Student: The target is a DUF2141 domain-containing protein from Sphingomonadaceae.

Target sequence: MIGARLLLAALLAAPAADPSGSIEIAVTGVRTAEGRVHVDICPEAHFLKEDCPWSGEAPARIGATVVVVRGVPPGRYAAQGFHDRNGNGKVDRNLIGIPTEGIGFSNDAKIRLGPPKFADAAFDHGPGDQRIAFRLRHMAG

Starting minibinder: NREEEYEELKEIVEYFIRWAAYLEIKKYPLKDEPSRIKAAKNVREKLLVQFKERGVPEEDQKKFLKLSDKLVKELFKEHLNQ

Here is the predicted structure of the unmutated complex.
């Protein structure tokens, strides 16, 4: 019975197993180097809300900015991104509520009548590292 | 060149129209034809403010107002048919 206790102790000293992989997002269409590019990785229930469980930021680079979001478990998600020029963590809007900063969604989901549906932006994330890309759309000026 | 400048401005105007139309639907459901007409007028009025702020040439304004009328009508029809 002593050997069974030592085997249990060895089994309880399990390595840090983490099935969650990183998502690297190439965000294109960045027009200025001010501030940061922010990306949320959202399950359907959180899509288009400010409470997505996983997010990342990177200093803005004109053209393309690479954002890495770590610790994302396998699942079905939509990515939502914006150029946070003033660093306030929110999509700035004009007085009538139209986004004034570049915004975009995974799969280059179209902004036809406001934001896209989750299904149009949805992608599958497995246990490993993943790369995606999408372009920001702008109300120029 | 003028054609490229116009097409770039057109993309901006279409983006504005799409968002403005969306915000009208969120604020006031399109229950009947008077509601749809009012929402389209509200989009048009907001677009006119943008023309003034950006200094859009008057000839282009006319084209964009026709675009707004057409695009908003299409977007509302699509929305109601869902």
């Amino acid at each position: 019975m002593i050997g069974a206790r030592l085997l249990l102790a060895a089994l309880l000293a399990a390595p840090a197993a983490d099935p969650s992989g990183s998502i690297e997002i190439a965000v294109t269409g960045v027009r200025t180097a001010e501030g940061r590019v922010h990306v949320d990785i959202c399950p359907e229930a959180h899509f288009l809300k400010e409470d997505c469980p996983w997010s990342g930021e990177a200093p803005a680079r004109i053209g393309a900015t690479v954002v890495v979001v770590r610790g994302v478990p396998p699942g079905r998600y939509a990515a939502q991104g914006f150029h946070d020029r003033n660093g306030n963590g929110k999509v700035d809007r004009n007085l009538i509520g139209i986004p004034t900063e570049g915004i975009g969604f995974s799969n280059d989901a179209k902004i036809r009548l406001g934001p896209p549906k989750f299904a149009d932006a949805a992608f599958d994330h497995g246990p490993g590292d993943q790369r995606i890309a999408f372009r920001l759309r702008h109300m120029a000026g | 060149n003028r054609e490229e400048e116009y097409e770039e401005l057109k993309e901006i105007v279409e983006y504005f129209i799409r968002w403005a139309a969306y915000l009208e639907i969120k604020k006031y459901p399109l229950k009947d034809e008077p509601s749809r007409i009012k929402a389209a007028k509200n989009v048009r009025e907001k677009l006119l403010v943008q023309f003034k702020e950006r200094g859009v040439p008057e000839e282009d304004q006319k084209k964009f107002l026709k675009l707004s009328d057409k695009l908003v009508k299409e977007l509302f029809k699509e929305h109601l048919n869902q």

Tutor: All structures and all rises or falls in binding here are computed, with no measurement to confirm them.

Student: What does the swap W19F do in the binder's first helix?

Tutor: Computed binding drops sharply. W19 lies against the target's I98, P99, I103, I111, G114 and P115, a largely nonpolar patch. With phenylalanine, the model cannot place the binder reliably, so the new contacts are unknown. The smaller ring probably fills that patch less well.

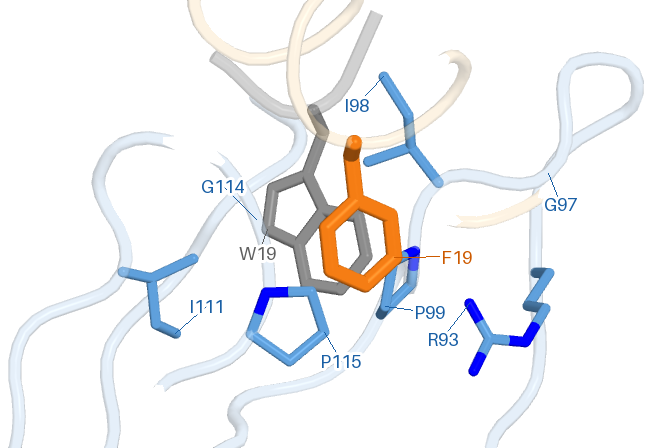
W19F near target I98, P99, I111 and P115, with the old side chain gray, the new one orange and target residues blue. Here and below, any dashes link polar atoms that lie close in one sampled model; the text goes by what most predictions agree on, which may be fewer bonds.

Student: And R18K, next door?

Tutor: This variant is less likely to bind, by the model. R18 rests against the target's R112 and hydrogen-bonds to its backbone, despite their like charges. Lysine keeps the positive charge and may be unable to keep the bond, though the predicted complex is too uncertain to tell.

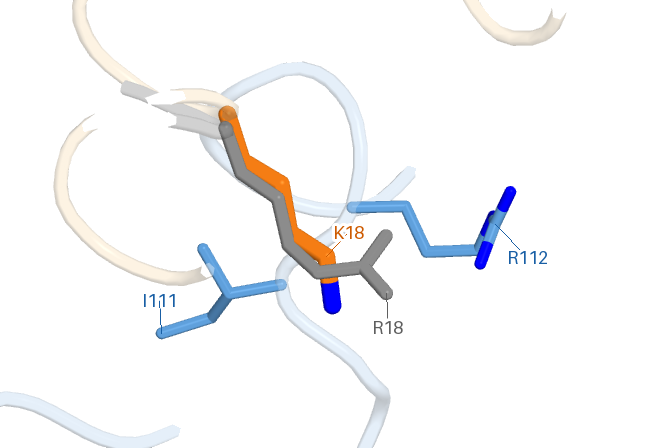
R18K beside target I111 and R112.

Student: What about L67F, in the third helix?

Tutor: Computed binding goes up a lot, and this variant becomes the parent. Neither side chain touches the target steadily, but contacts shift elsewhere. The binder's E11 gains a salt bridge to target R135, I12 meets target H138, and Y15 hydrogen-bonds to target R137, while H79 leaves target L113. The larger ring may adjust how the helices sit together, an indirect effect the contacts cannot establish.

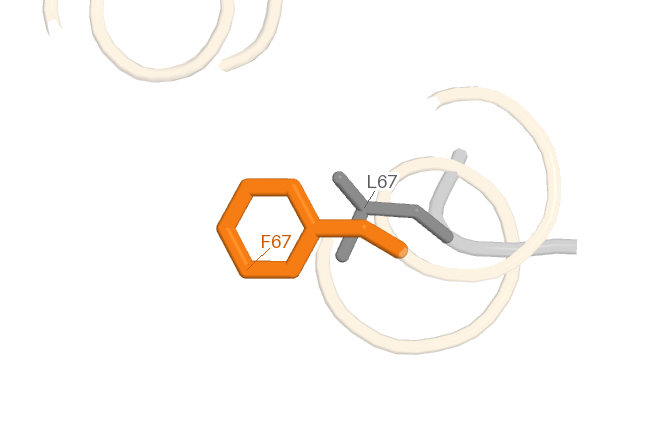
L67F, with no target residue near enough to draw.

Student: How does W19I/Y22G fare?

Tutor: The model makes it far less likely to bind than the parent. W19 covers its nonpolar patch, now including target M139, and Y22, a turn along the helix, lies against target L113, G114 and P115. The variant has no dependable predicted placement. Removing both rings presumably strips away much of the packing, and glycine can loosen a helix, but the swaps cannot be judged separately.

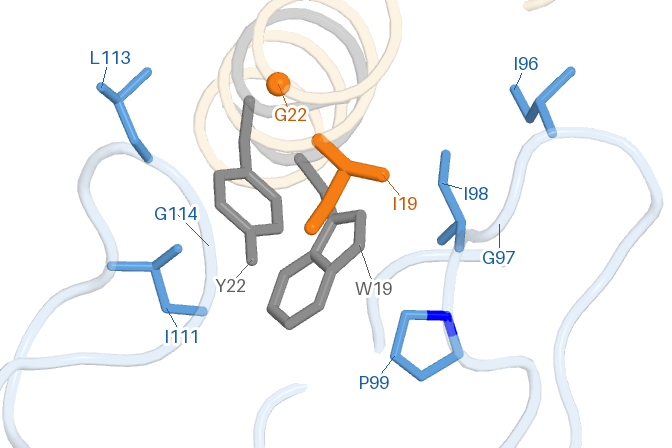
W19I/Y22G near target I98, P99, I111, L113 and G114.

Student: What happens with E11K, in the first helix?

Tutor: Computed binding goes down. The salt bridge to target R135 disappears, and lysine finds no lasting partner. The binder's Y15 also loses its hydrogen bond to target R137. A positive side chain probably suits these two arginines poorly.

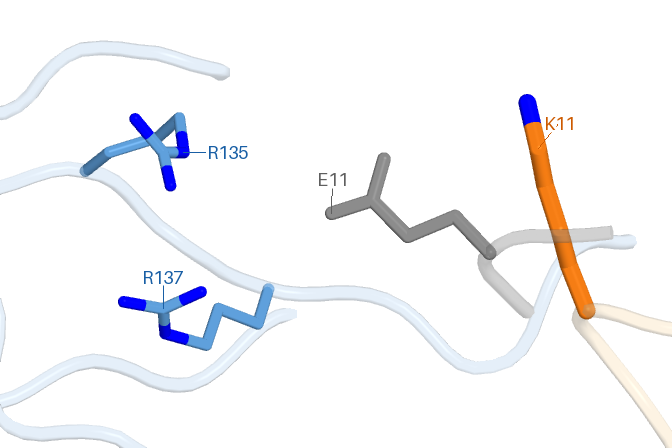
E11K with target R135 and R137.

Student: And I12Y?

Tutor: It is less likely to bind, by the model. I12 sits against target H138 and M139, whereas tyrosine touches M139 and A140. The binder's E11 and Y15 lose their bonds to target R135 and R137, suggesting that the bulky ring nudges this end of the helix out of position.

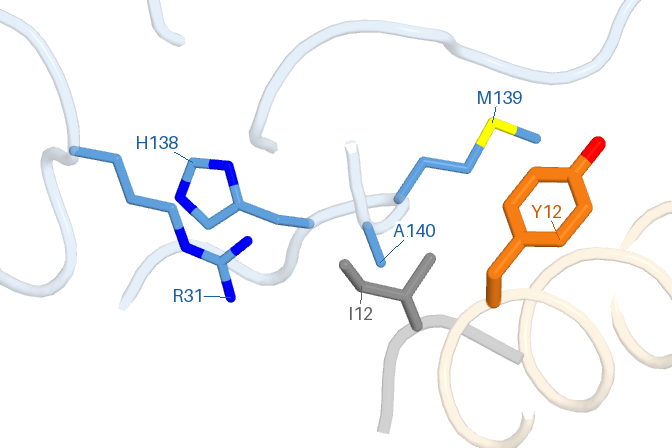
I12Y near target H138, M139 and A140.

Student: What about I12V at the same spot?

Tutor: Computed binding falls steeply. Valine keeps target M139 but loses H138. The same bonds to target R135 and R137 go, and the binder's W19 slips off M139. Since a larger and a smaller residue both do worse, isoleucine seems to provide a particular fit, though the contacts do not explain why valine costs so much more.

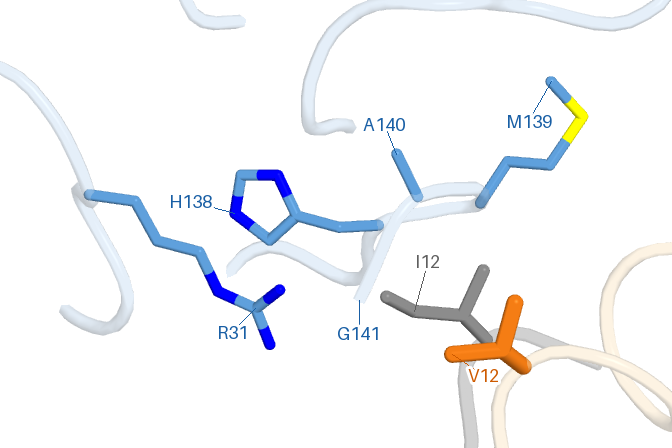
I12V near target H138, M139 and A140.

Student: What comes of R18G/K52E?

Tutor: Computed binding stays about level, so the parent is kept. R18's contacts with target R112 give way to a hydrogen bond between the backbones of G18 and target G114. Position 52, in the second helix, has no stable target contact either way. The binder's E74 gains a salt bridge to R112, while the bonds to target R135 and R137 are lost. Gains and losses may cancel, and arginine at binder position 18 appears dispensable in this combination.

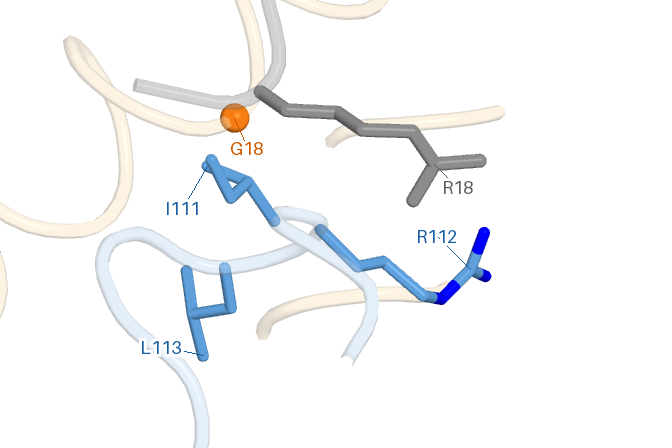
R18G near target I111, R112 and L113.

Student: What does Y15N do in the first helix?

Tutor: The model finds it more likely to bind, and it is the new parent, with F67 retained. Y15 touches target I111, R137 and M139 and hydrogen-bonds to R137. Asparagine keeps the M139 contact and bonds to the backbone of target H138 instead. A short amide gripping the loop's backbone may be worth more than a ring bonded to a flexible arginine.

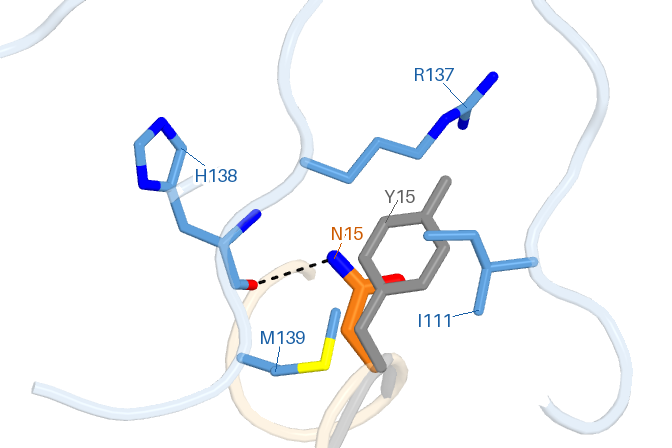
Y15N with target I111, R137, H138 and M139.

Student: And E78H, near the end of the third helix?

Tutor: There is little change in computed binding. E78 forms a salt bridge with target R112, and histidine makes no consistent contact. The bridge seems to contribute little, as is common for charge pairs exposed to water.

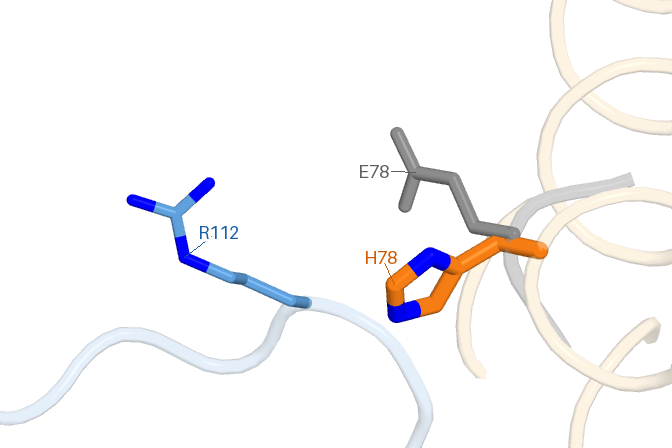
E78H beside target R112.

Student: How about L23I, back in the first helix?

Tutor: By the model, it is about as likely to bind as the parent. Leucine and isoleucine both rest on target G97, so this contact apparently tolerates either branching pattern.

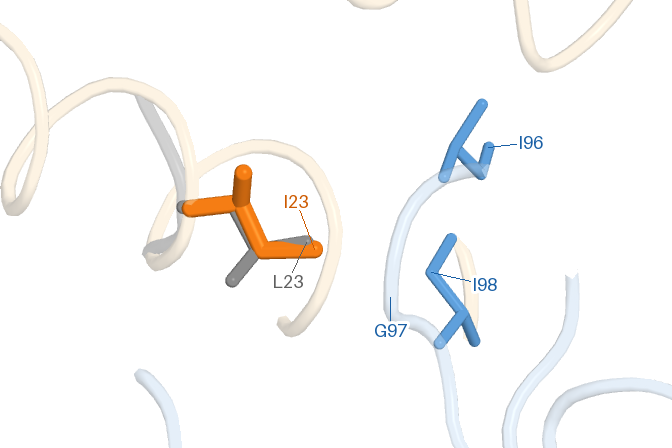
L23I near target I96, G97 and I98.

Student: What is the result of R18N/P57L?

Tutor: Computed binding goes up, and both swaps join F67 and N15 in the parent. Asparagine trades R18's hydrogen bond to the backbone of target R112 for one to the backbone of L113, and it touches both I111 and R112. It also removes a positive charge beside R112. Position 57 is in a binder loop, with no regular target contact before or after. N18 offers the more visible explanation, but neither swap appears alone, so the credit belongs to the pair.

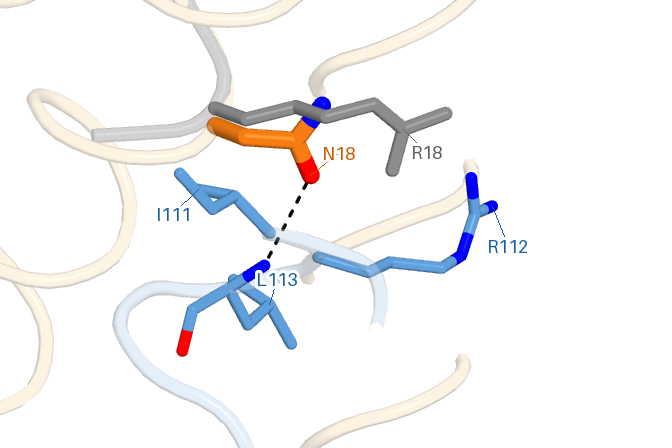
R18N with target I111, R112 and L113.

Student: What about S35G, in the second helix?

Tutor: Computed binding hardly moves. Neither residue engages the target. Elsewhere, the binder's H79 regains target L113 and E74 loses the salt bridge it makes to target R112 in the current parent, with no evident net effect.

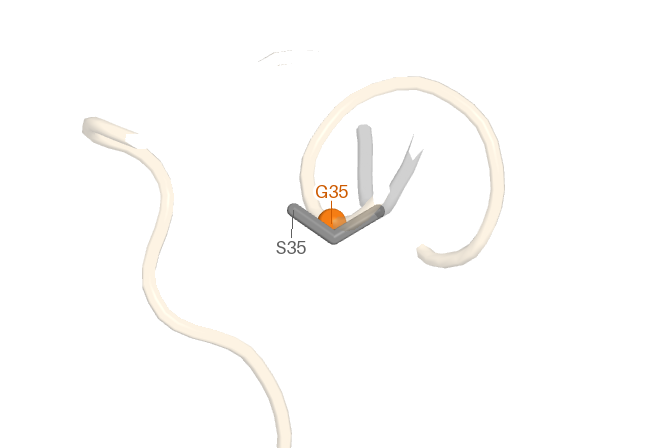
S35G, with no target residue within drawing range.

Student: And E8D, early in the first helix?

Tutor: The model sees no real difference. The side chain gets shorter and keeps its charge, and neither version holds on to the target.

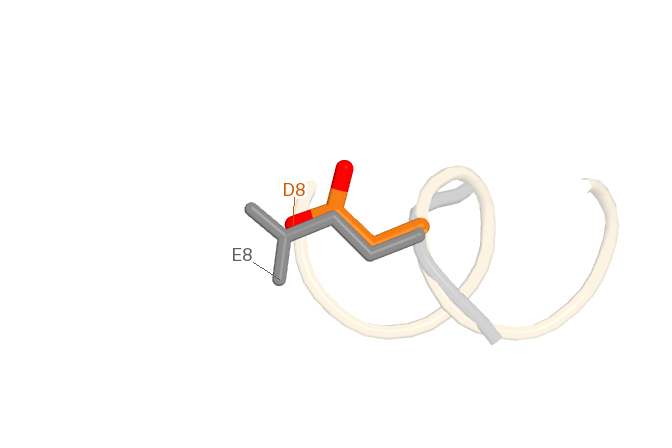
E8D, with no target residue close enough to show.

Student: How does W19F/Y22F do in this parent?

Tutor: It is less likely to bind, by the model. Both phenylalanines touch the same target residues as their predecessors: the patch around I98, P99 and I111 for F19, and L113, G114 and P115 for F22. The contacts therefore do not explain the drop. A smaller ring can reach the same neighbors yet cover them less fully, which would fit the earlier W19F result, but losing the hydroxyl of Y22 could also matter.

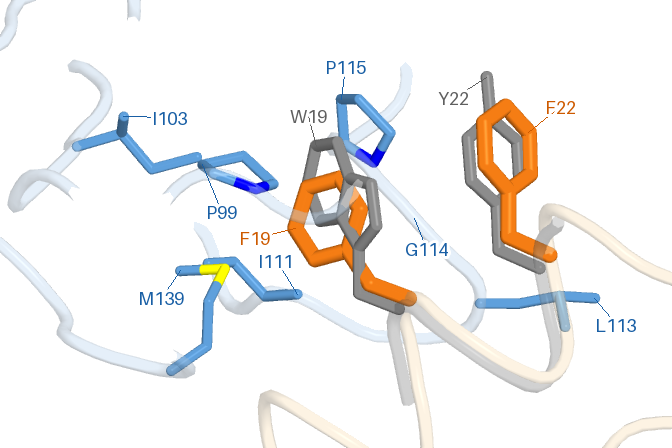
W19F/Y22F among target P99, I103, I111, L113, P115 and M139.

Student: What does F16R do, in the same helix?

Tutor: Computed binding goes down. F16 packs against target I98 and M139. Arginine still touches I98 and hydrogen-bonds to the backbone of M139, and the binder's R54 gains a bond to the backbone of target G141. However, N18 loses its hold on target I111 and L113, and E74 loses target R112. The new bonds apparently cannot make up for that and for putting a charge between greasy side chains.

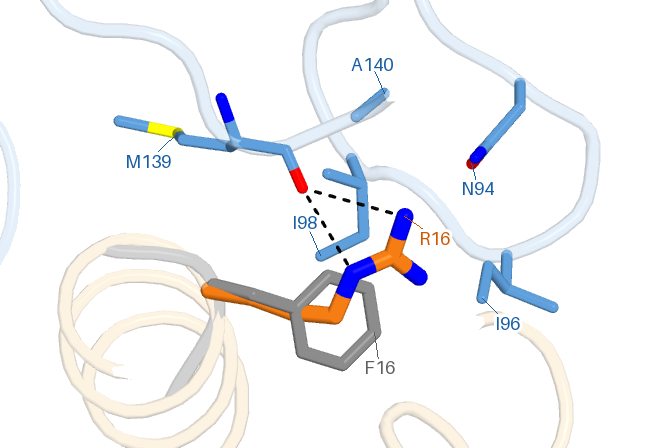
F16R near target I96, I98, M139 and A140.

Student: And R54K, in the second helix?

Tutor: Computed binding is essentially unchanged. R54 sits near the like charge of target R31, while lysine has no persistent contact. The binder's E74 also loses its bridge to target R112. Neither change seems to count for much, unless they offset each other.

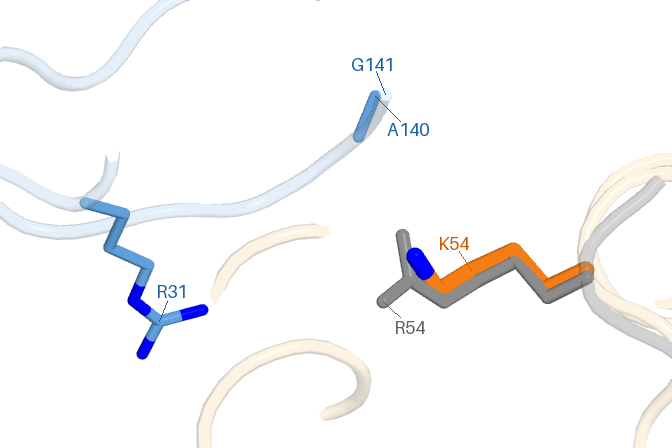
R54K near target R31, A140 and G141.

Student: What happens with L75I, in the third helix?

Tutor: The variant is much less likely to bind, by the model. L75 nestles against target R112 and L113, but isoleucine only grazes L113. The binder's I25 also loses L113, and N18 loses both its bond to that residue's backbone and its contact with target I111, although N15 picks up I111. Isoleucine branches closer to the backbone, which probably upsets the fit of several side chains around L113.

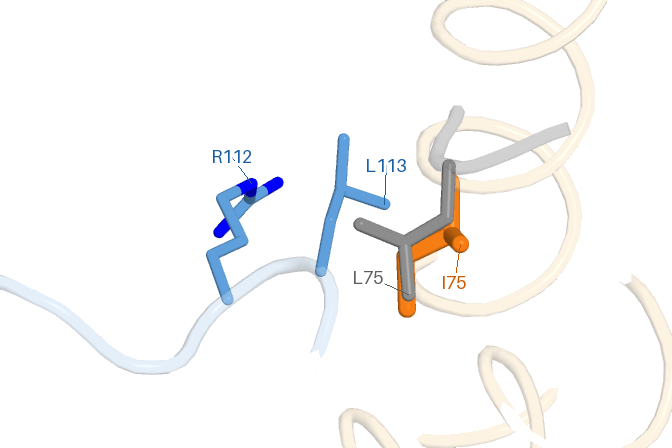
L75I beside target R112 and L113.

Student: And K77Q, in the same helix?

Tutor: Computed binding holds steady, and the parent stays. Neither lysine nor glutamine has a steady partner on the target, so this charge seems unimportant to the interface.

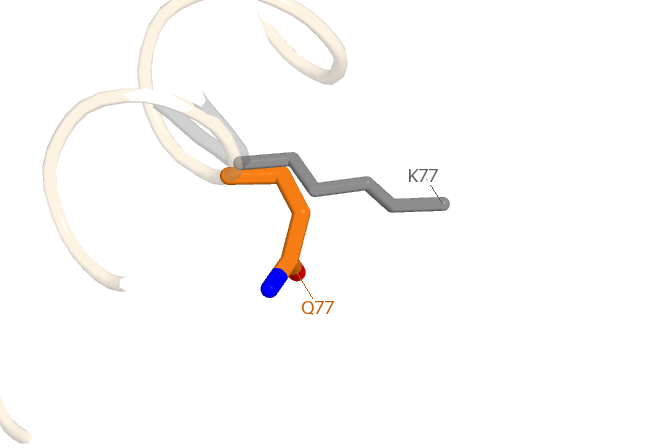
K77Q, with no target residue near enough to appear.

Student: Which design is best overall?

Tutor: The one carrying Y15N/R18N/P57L/L67F. It is far more likely to bind than the starting design, by the model, and its interface is predicted with confidence.

Its sequence is: NREEEYEELKEIVENFINWAAYLEIKKYPLKDEPSRIKAAKNVREKLLVQFKERGVLEEDQKKFLKFSDKLVKELFKEHLNQ

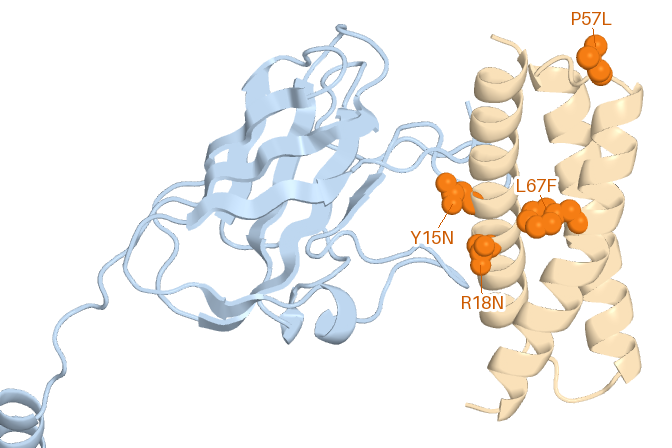
The final complex, with the target pale blue, the binder pale orange and the side chains that differ from the start as orange spheres.

Student: What does this target want from a binder?

Tutor: The predictions favor nonpolar side chains shaped to its loops. On the binder, that means tryptophan at 19 over the patch around target I98, P99 and I111, phenylalanine at 16 against target I98 and M139, and isoleucine at 12 against target H138 and M139. Leucine at 75 closes around target L113 with I25 and Y22, though Y22 is never changed alone.

Beside that packing, they favor short amides that bond to the target's backbone: N15 to H138, and N18 to L113, the latter judged only together with L57. Glutamate at binder position 11 suits target R135, and phenylalanine at 67 helps without any steady target contact. Binder positions 8, 23, 35, 54, 77 and 78 tolerate the swaps tried.

The predictions argue against lysine at binder positions 11 and 18, arginine at 16, a smaller residue at 19, and valine or tyrosine at 12. They also warn against assuming that similar side chains are interchangeable: exchanging leucine for isoleucine makes little computed difference at 23 and a large loss at 75.